# Fitting a helical minibinder to a PRC-barrel protein

A phenylalanine projected from a short helix at one end of the binding site on the target, a PRC-barrel domain-containing protein from Actinoplanes. From there the site ran across a patch of strands to a loop. The binder was a helical miniprotein of 86 residues.

Target sequence: MLTQNDIFQLSDATVYDFDGDKIGSVGQVFLDARTGDPEWVTVRTGLFGTKETFVPLQRASVDGDRLTVPVDKATVKDAPRIDADSALTFAEEKELYEYYGSPALAPGATRARLRKHVMTEEQPGSRH

Starting binder: SEERREYMHELANLLNRLKKNRRKAKAGSKKGRAIAIEAGKEIIAFLEAAEGLRAILQDLGDEEFEKTRKQQLAKTRKIVAELEAM

The predicted pose of the binder on its target:
Amino acid sequence: MLTQNDIFQLSDATVYDFDGDKIGSVGQVFLDARTGDPEWVTVRTGLFGTKETFVPLQRASVDGDRLTVPVDKATVKDAPRIDADSALTFAEEKELYEYYGSPALAPGATRARLRKHVMTEEQPGSRH
Amino acid sequence: SEERREYMHELANLLNRLKKNRRKAKAGSKKGRAIAIEAGKEIIAFLEAAEGLRAILQDLGDEEFEKTRKQQLAKTRKIVAELEAM
């Protein structure tokens, strides 16, 4: 299980599926608001590497700079296109959980568990 | 603890900001370069202050975190130097 101690490893990782296919490199790390543990990463995907796609860290593992996720490359490439440069809305996080079919995701207005790590003191979307 | 959670969220924020703006700097953005340098310097200060946050970290017996924190300090210093040389 990935924990807070993996944050630096995750920040630098390359993401693979269970078949060993490279999905892309990690862009950003998102933490669970309640626990502070890593819950999502964004992955820059193959075409030009300019799009970032959210990938769940449930049942993921990291070894060195290799992050292995239990979703295949095609699933990640078809994931909802959500802007990683601003805070996730509850609707956006619900859409991601529904797409990936994660049973750990209870819908609802709980604490901003899947909002970007950015606290409310920072201006949303003001930095690139 | 709540203090550890807040520390990790701020650290993730800084790491994400550095990585995003370092990518923009590599694509030629002068604004992205400036933001990445600032974020990198903030990470250095934040991780150095971890000695001053010792009470928060010591309850966790977190020798693994201390090792990776020192490695990240060295790495982030190199990144800032690269950005400043652009």
């Amino acid at each position: 299980m990935l924990t807070q101690n993996d944050i630096f490893q995750l920040s630098d990782a390359t993401v693979y599926d269970f078949d060993g296919d490279k999905i892309g490199s990690v862009g950003q790390v998102f933490l669970d608001a309640r626990t502070g543990d890593p819950e999502w990463v964004t992955v820059r995907t193959g075409l030009f590497g300019t799009k970032e796609t959210f990938v769940p860290l449930q049942r993921a593992s990291v070894d060195g700079d290799r992050l292995t996720v239990p979703v295949d490359k095609a699933t990640v490439k078809d994931a909802p296109r959500i802007d990683a440069d601003s805070a996730l809305t509850f609707a956006e996080e619900k859409e991601l959980y529904e797409y990936y079919g994660s049973p750990a995701l209870a819908p609802g207005a709980t604490r901003a568990r899947l909002r970007k790590h950015v606290m409310t003191e920072e201006q949303p979307g003001s930095r690139h | 603890s709540e203090e550890r959670r807040e520390y990790m969220h701020e650290l993730a924020n800084l790491l994400n900001r550095l990585k995003k703006n370092r990518r923009k700097a590599k694509a030629g953005s002068k604004k992205g370069r400036a933001i990445a340098i600032e974020a990198g310097k903030e990470i250095i200060a934040f991780l150095e202050a971890a000695e001053g946050l010792r009470a928060i970290l010591q309850d966790l017996g977190d020798e693994e975190f201390e090792k990776t924190r020192k490695q990240q300090l060295a790495k982030t210093r190199k990144i800032v130097a690269e950005l400043e040389a652009m």

Nothing was measured in a laboratory: every structure was computed, and every effect was judged from the predicted interface.

At the start, binder helix 1 made most of the contacts, while helices 2 and 4 also reached target F8. Each round altered the best design so far, called the reference, and was compared with it.

## The target loop and the edges of the site

Round 1 made the substitution R5Y in helix 1, and the design was predicted to bind worse. Binder R5 had hydrogen-bonded to the backbone of target A33 and lain against target R34 and T35. With tyrosine, the binder could not be placed reliably. Arginine's long, flexible hydrogen-bond donor probably suited this loop better than a rigid ring, and R5 stayed.

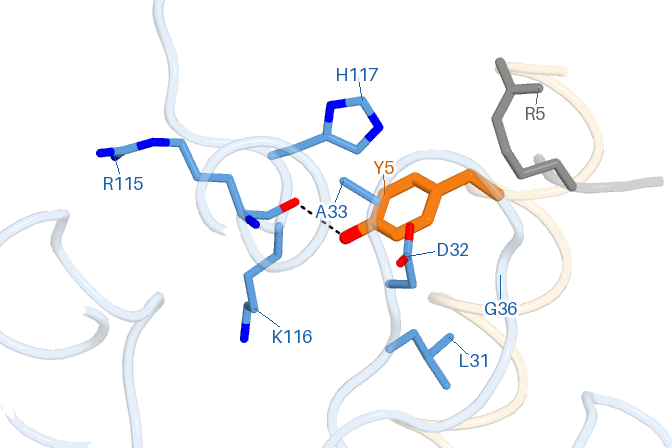
R5Y is shown near target L31, D32, A33 and G36, with the old side chain gray, the new one orange and target residues blue. In every panel, a dashed line is a polar contact in that particular model; the text follows the consensus of the predictions, so the two can differ.

In round 2, H9K was expected to reduce affinity. One helical turn beyond R5, binder H9 had rested on target L31 and hydrogen-bonded to the backbone of target D32. The lysine variant had no dependable binding geometry and was dropped. A flexible, charged chain may have been a poor replacement for a ring beside leucine.

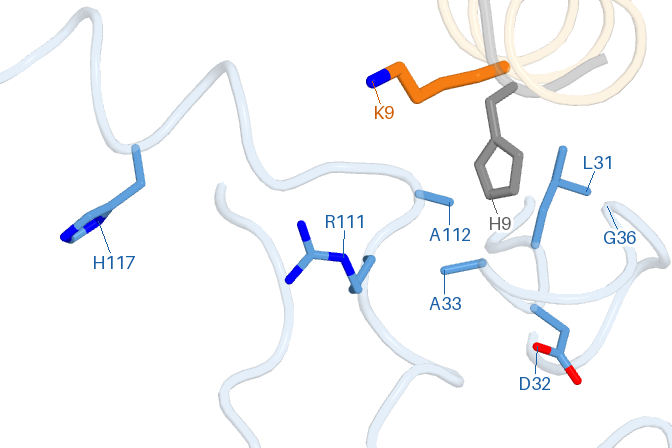
H9K is shown with target L31, D32, A33 and G36.

Round 3 introduced K75P in helix 4, which was predicted to be harmless. The salt bridge to target D12 disappeared and the binder shifted. Binder M8 gained target L31 and G36, and binder K19 reached the backbone of target V26, but some packing at target I7 and F8 was lost. These changes may have cancelled out, and the reference kept K75.

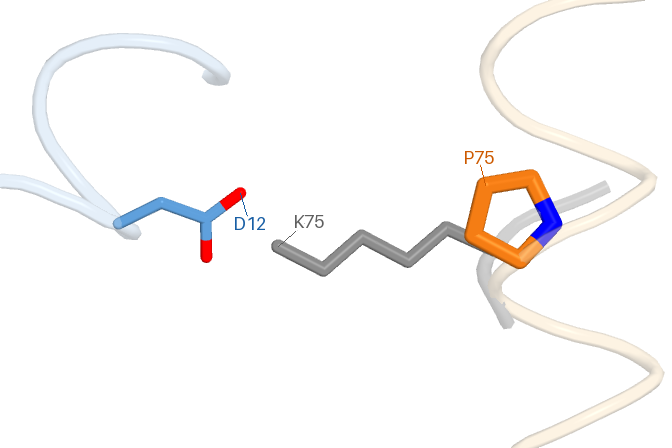
K75P is shown with target D12.

With H9F, the design in round 4 was expected to be a stronger binder. Phenylalanine gave up histidine's hydrogen bond to target D32, kept the contact with target L31, and added target A33 and R113. Set beside the lysine result, this suggested that covering the nonpolar patch mattered more here than offering a polar group. F9 entered the reference.

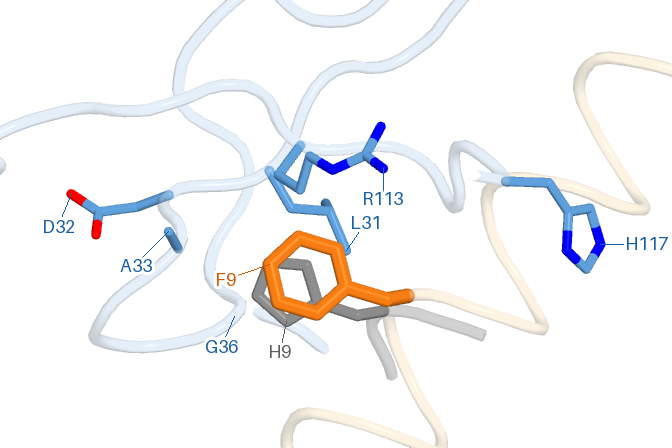
H9F is shown with target L31, D32, A33 and R113.

Round 5 paired E10Q with K20E in helix 1, and the design was predicted to bind far better. Binder position 10 had no lasting target contact in either form. Position 20 traded a salt bridge with target D85 for one with target R44, despite the like charge of target E52 nearby.

The binder also shifted, bringing its M8 to target L31, its K19 to the backbone of target V26 and its L53 to target F8. Binder R4 lost its bond to target Q4, and binder F65 left target F8. The new charge pairing was a plausible cause of the gain, but neither substitution was tested alone. Both were carried forward.

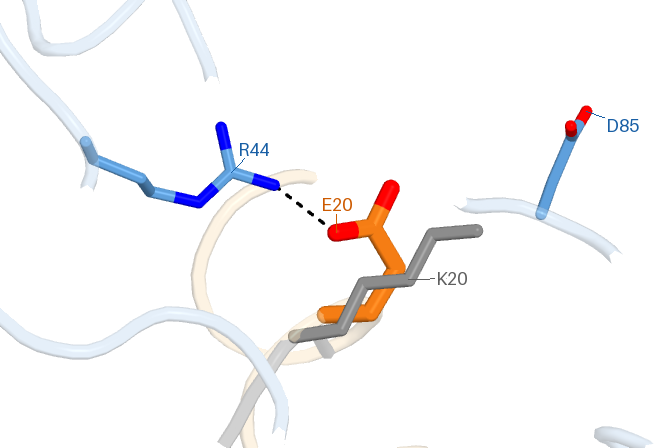
K20E is shown with target R44 and D85.

## The target helix and the L31 patch

F9K and L53S, combined in round 6, left the design far less likely to bind, by the model. Binder F9 had covered target L31, A33 and H117, while L53 in binder helix 3 had met target F8. No trustworthy complex emerged. Polar side chains probably served these nonpolar patches poorly, although their separate effects were unknown. Neither was kept.

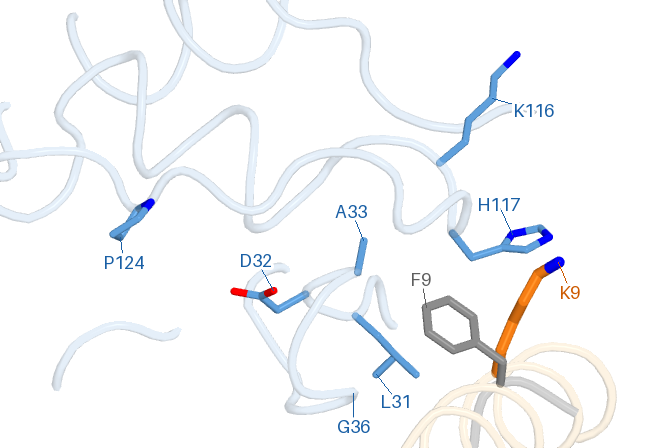
F9K is shown with target L31, D32, A33 and H117.

Round 7 brought K24L, A55V, L57M and T68I, which together were expected to enhance affinity. Binder positions 24 and 55 had no persistent target contact before or after, and position 68 remained against target F8. In helix 3, M57 kept leucine's contact with target N5 and also reached target F8. Binder L60 gained target N5, while binder R4 moved its hydrogen bond from target N5 to Q4. A more hydrophobic enclosure for the target's ring may have helped, but no single substitution could be credited. All four joined the reference.

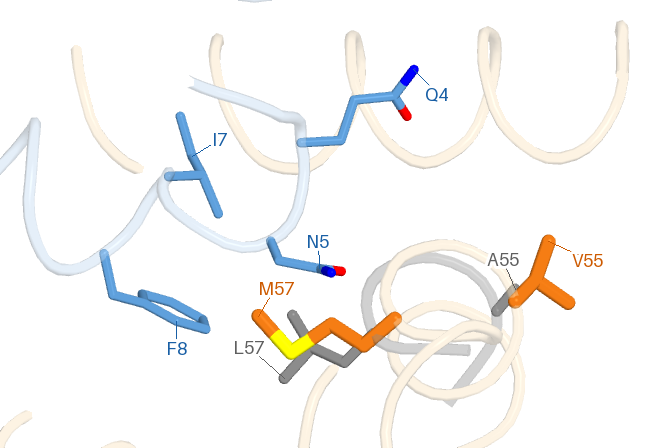
L57M and A55V are shown with target Q4, N5, I7 and F8.

In round 8, L60T was predicted to be harmful. Binder L60, in the loop after helix 3, had leaned against target N5, which the shorter threonine only grazed. Binder M57 also lost target N5 and F8, suggesting that leucine helped hold its neighbor in place. L60 was retained.

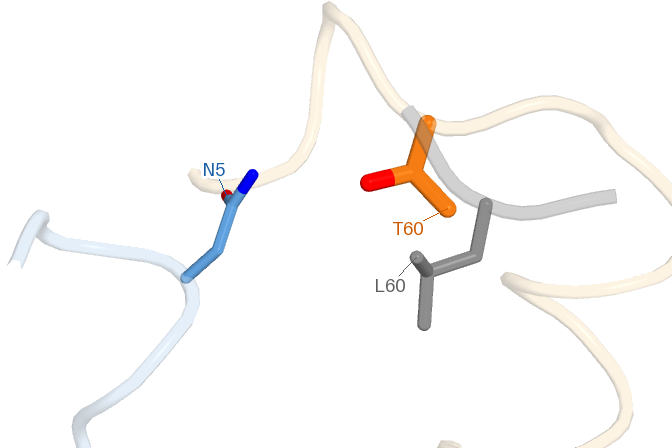
L60T is shown with target N5.

## Helix 1 across the target strands

Round 9 combined F9L, K19E, R23N and L60A, giving what was expected to be a much weaker binder. In the reference, F9 had touched target L31 and A33, R23 target R44, and L60 target N5. Binder K19 had donated hydrogen bonds to the backbone of target S11 and V26, which glutamate could not do. The variant's placement was too uncertain to show which loss mattered most, and the set was discarded.

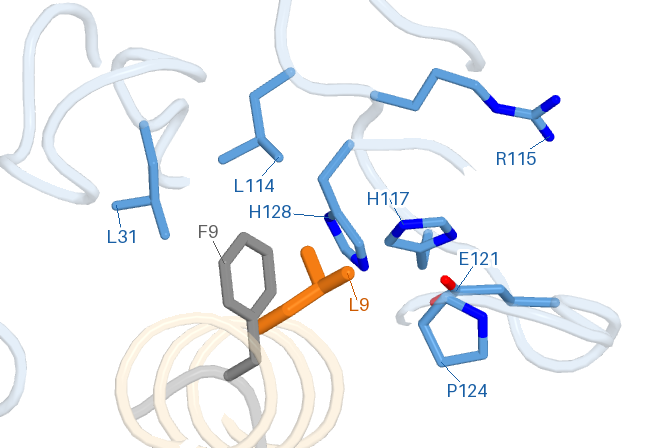
F9L is shown with target L31, L114, R115 and H117.

The substitutions in round 10, A12G, L15K, K19L and L60I, were expected to reduce affinity sharply. Binder A12 had sat against target L31, and binder L15 against target I7 and F8. Glycine can loosen a helix, K15 put charge on a nonpolar face, L19 lacked lysine's donor group, and I60 reshaped the residue beside target N5. Any of these could have contributed, as no reliable arrangement was found. The reference stood.

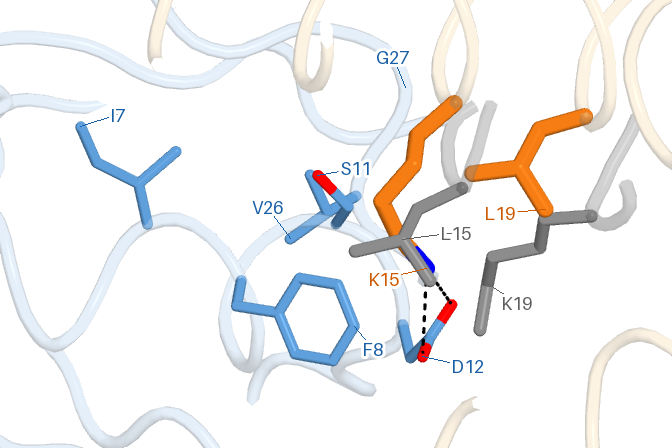
L15K and K19L are shown with target I7, F8, S11, V26 and G27.

Round 11 tested A12V, and the design was predicted to bind about as well as the reference. Alanine had touched target L31, whereas valine also reached target I7 and V29. There was evidently room for a larger side chain, but the contacts did not explain why filling it brought no gain. A12 stayed.

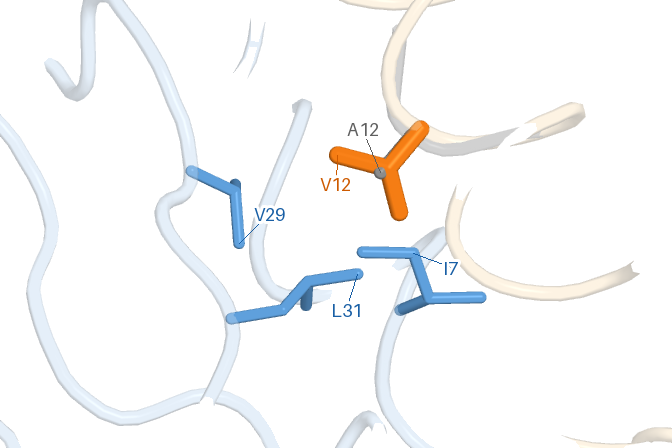
A12V is shown with target I7, V29 and L31.

With R4W and N16H in round 12, the design was predicted to bind far worse. Binder W4 spread over target Q4, T35 and G36 but lacked arginine's hydrogen bond to Q4. Binder H16 stayed against target Q28 but lacked asparagine's bond to the backbone of target V29. Binder R5 gained a bond to the target R34 backbone, while some packing elsewhere lapsed. The added contacts apparently could not replace those lost, and neither substitution was adopted.

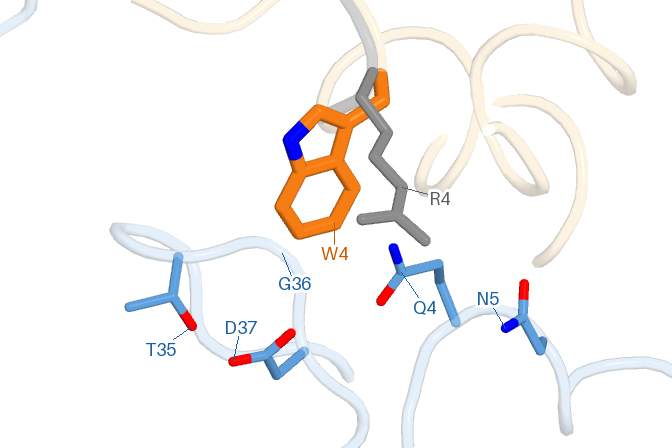
R4W is shown with target Q4, N5, T35 and G36.

Round 13 joined K19L with M57L and made binding less likely, by the model. Binder L19 touched target S11 but lost lysine's backbone bonds to target S11 and V26 and its contact with G27. Binder L57 kept target N5 but no longer reached F8. Either loss could have been responsible, and the reference was unchanged.

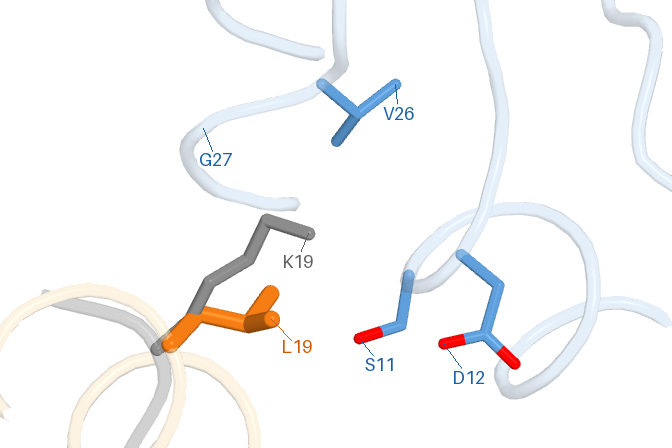
K19L is shown with target S11, D12, V26 and G27.

## The flanks and center of the interface

Round 14 applied R5Y to the current reference, where it was predicted to be harmful. Tyrosine merely brushed the target loop from A33 to G36, without arginine's bond to the A33 backbone. Agreement with round 1, in a different background, strengthened the inference that arginine fitted this loop better. R5 remained.

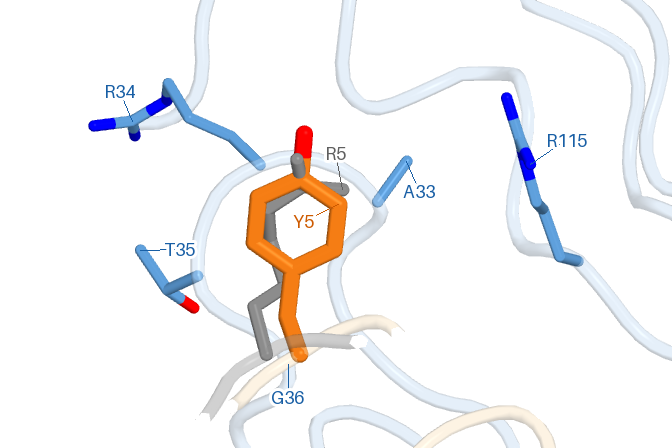
R5Y is shown with target A33, R34, T35 and G36.

In round 15, L60Y was expected to reduce affinity greatly. Tyrosine kept the contact with target N5 and even hydrogen-bonded to it, but the binder shifted and its M57 lost target N5 and F8. Both a smaller and a larger residue had thus disturbed M57, suggesting that leucine's size and nonpolar shape mattered. Tyrosine was rejected.

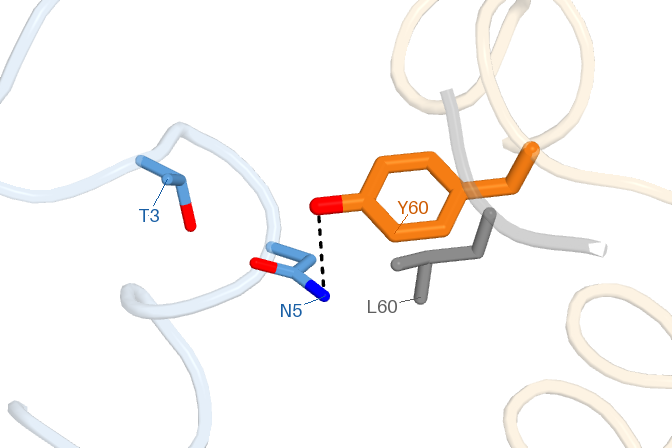
L60Y is shown with target T3 and N5.

M8F and M57V followed in round 16, and the design was expected to be a far weaker binder. Binder M8 had nestled among target Q4, I7, L31, G36 and P38, and binder M57 had spanned target N5 and F8. The variant could not be positioned with confidence. A rigid ring may have fitted the hollow badly, or valine may have lacked reach. Both methionines stayed.

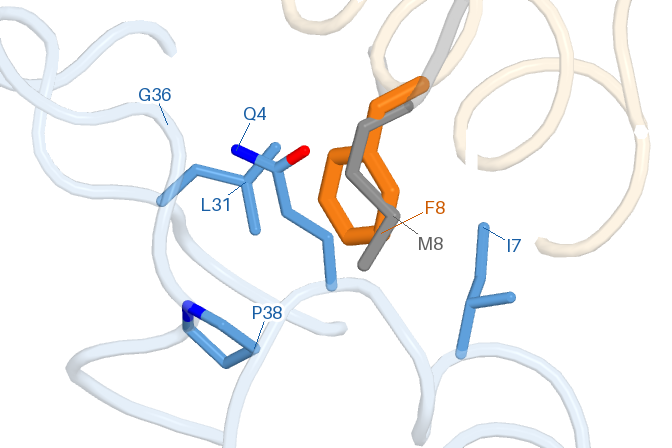
M8F is shown with target Q4, I7, L31, G36 and P38.

Round 17 combined N16H with L53D, and the design was predicted to bind much worse. Binder H16 still touched target Q28 but bonded to the backbone of G27 instead of V29. Binder D53 lost leucine's contact with target F8, plausibly because a carboxylate is costly to bury beside a ring. The binder shifted, gaining contacts at target R34 and N5 but pulling its M8 away from target L31, G36 and P38. Neither substitution was isolated or kept.

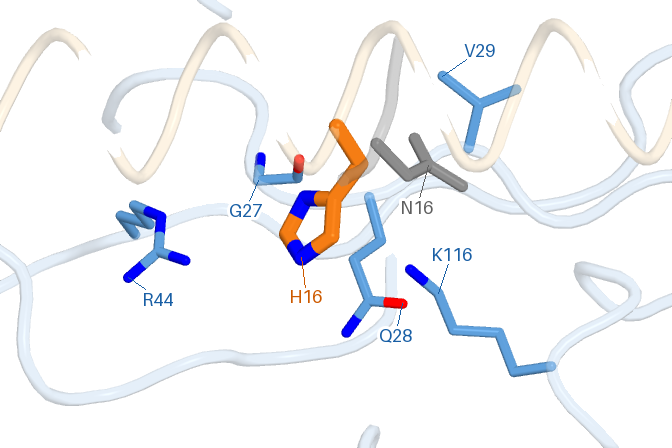
N16H is shown with target G27, Q28 and V29.

## The assembled interface

The best design was the reference from round 7, carrying H9F, E10Q, K20E, K24L, A55V, L57M and T68I. It was predicted to bind far better than the start, and its interface was modelled with confidence.

Final binder: SEERREYMFQLANLLNRLKENRRLAKAGSKKGRAIAIEAGKEIIAFLEAAEGLRVIMQDLGDEEFEKIRKQQLAKTRKIVAELEAM

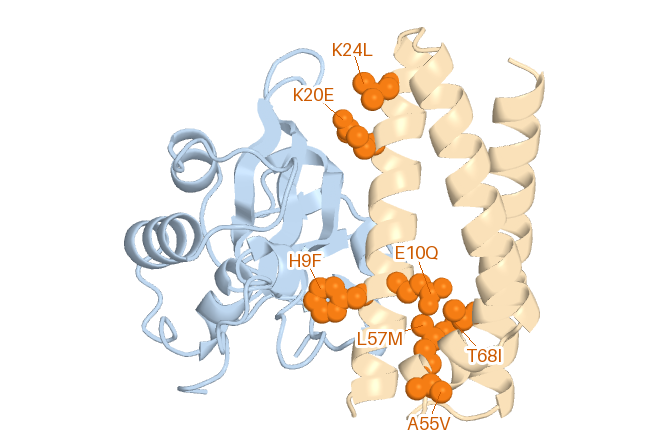
The whole final complex is shown with the target pale blue, the binder pale orange and side chains that differ from the start as orange spheres.

The predictions favored a nonpolar center. On binder helix 1, this meant a flexible M8, an aromatic F9 over target L31 and A33, and alanine or valine at position 12. Binder L11, L15, L53, M57 and I68 surrounded target F8, apparently supported by a medium-sized leucine at binder position 60. Only H9F was shown to improve the prediction by itself.

Around that center, the predictions favored hydrogen-bond donors: binder R5, N16 and K19 for the target backbone, and binder R4 for target Q4. They also favored an acidic binder residue 20 facing target R44, whereas the salt bridge from binder K75 appeared dispensable. Except for R5 and K75, these polar readings rested on combined substitutions.

The changes to avoid, by the model, were charges on the nonpolar patches, rings or leucine in place of those donors, and substitutions that drew binder M8 or M57 away from the target.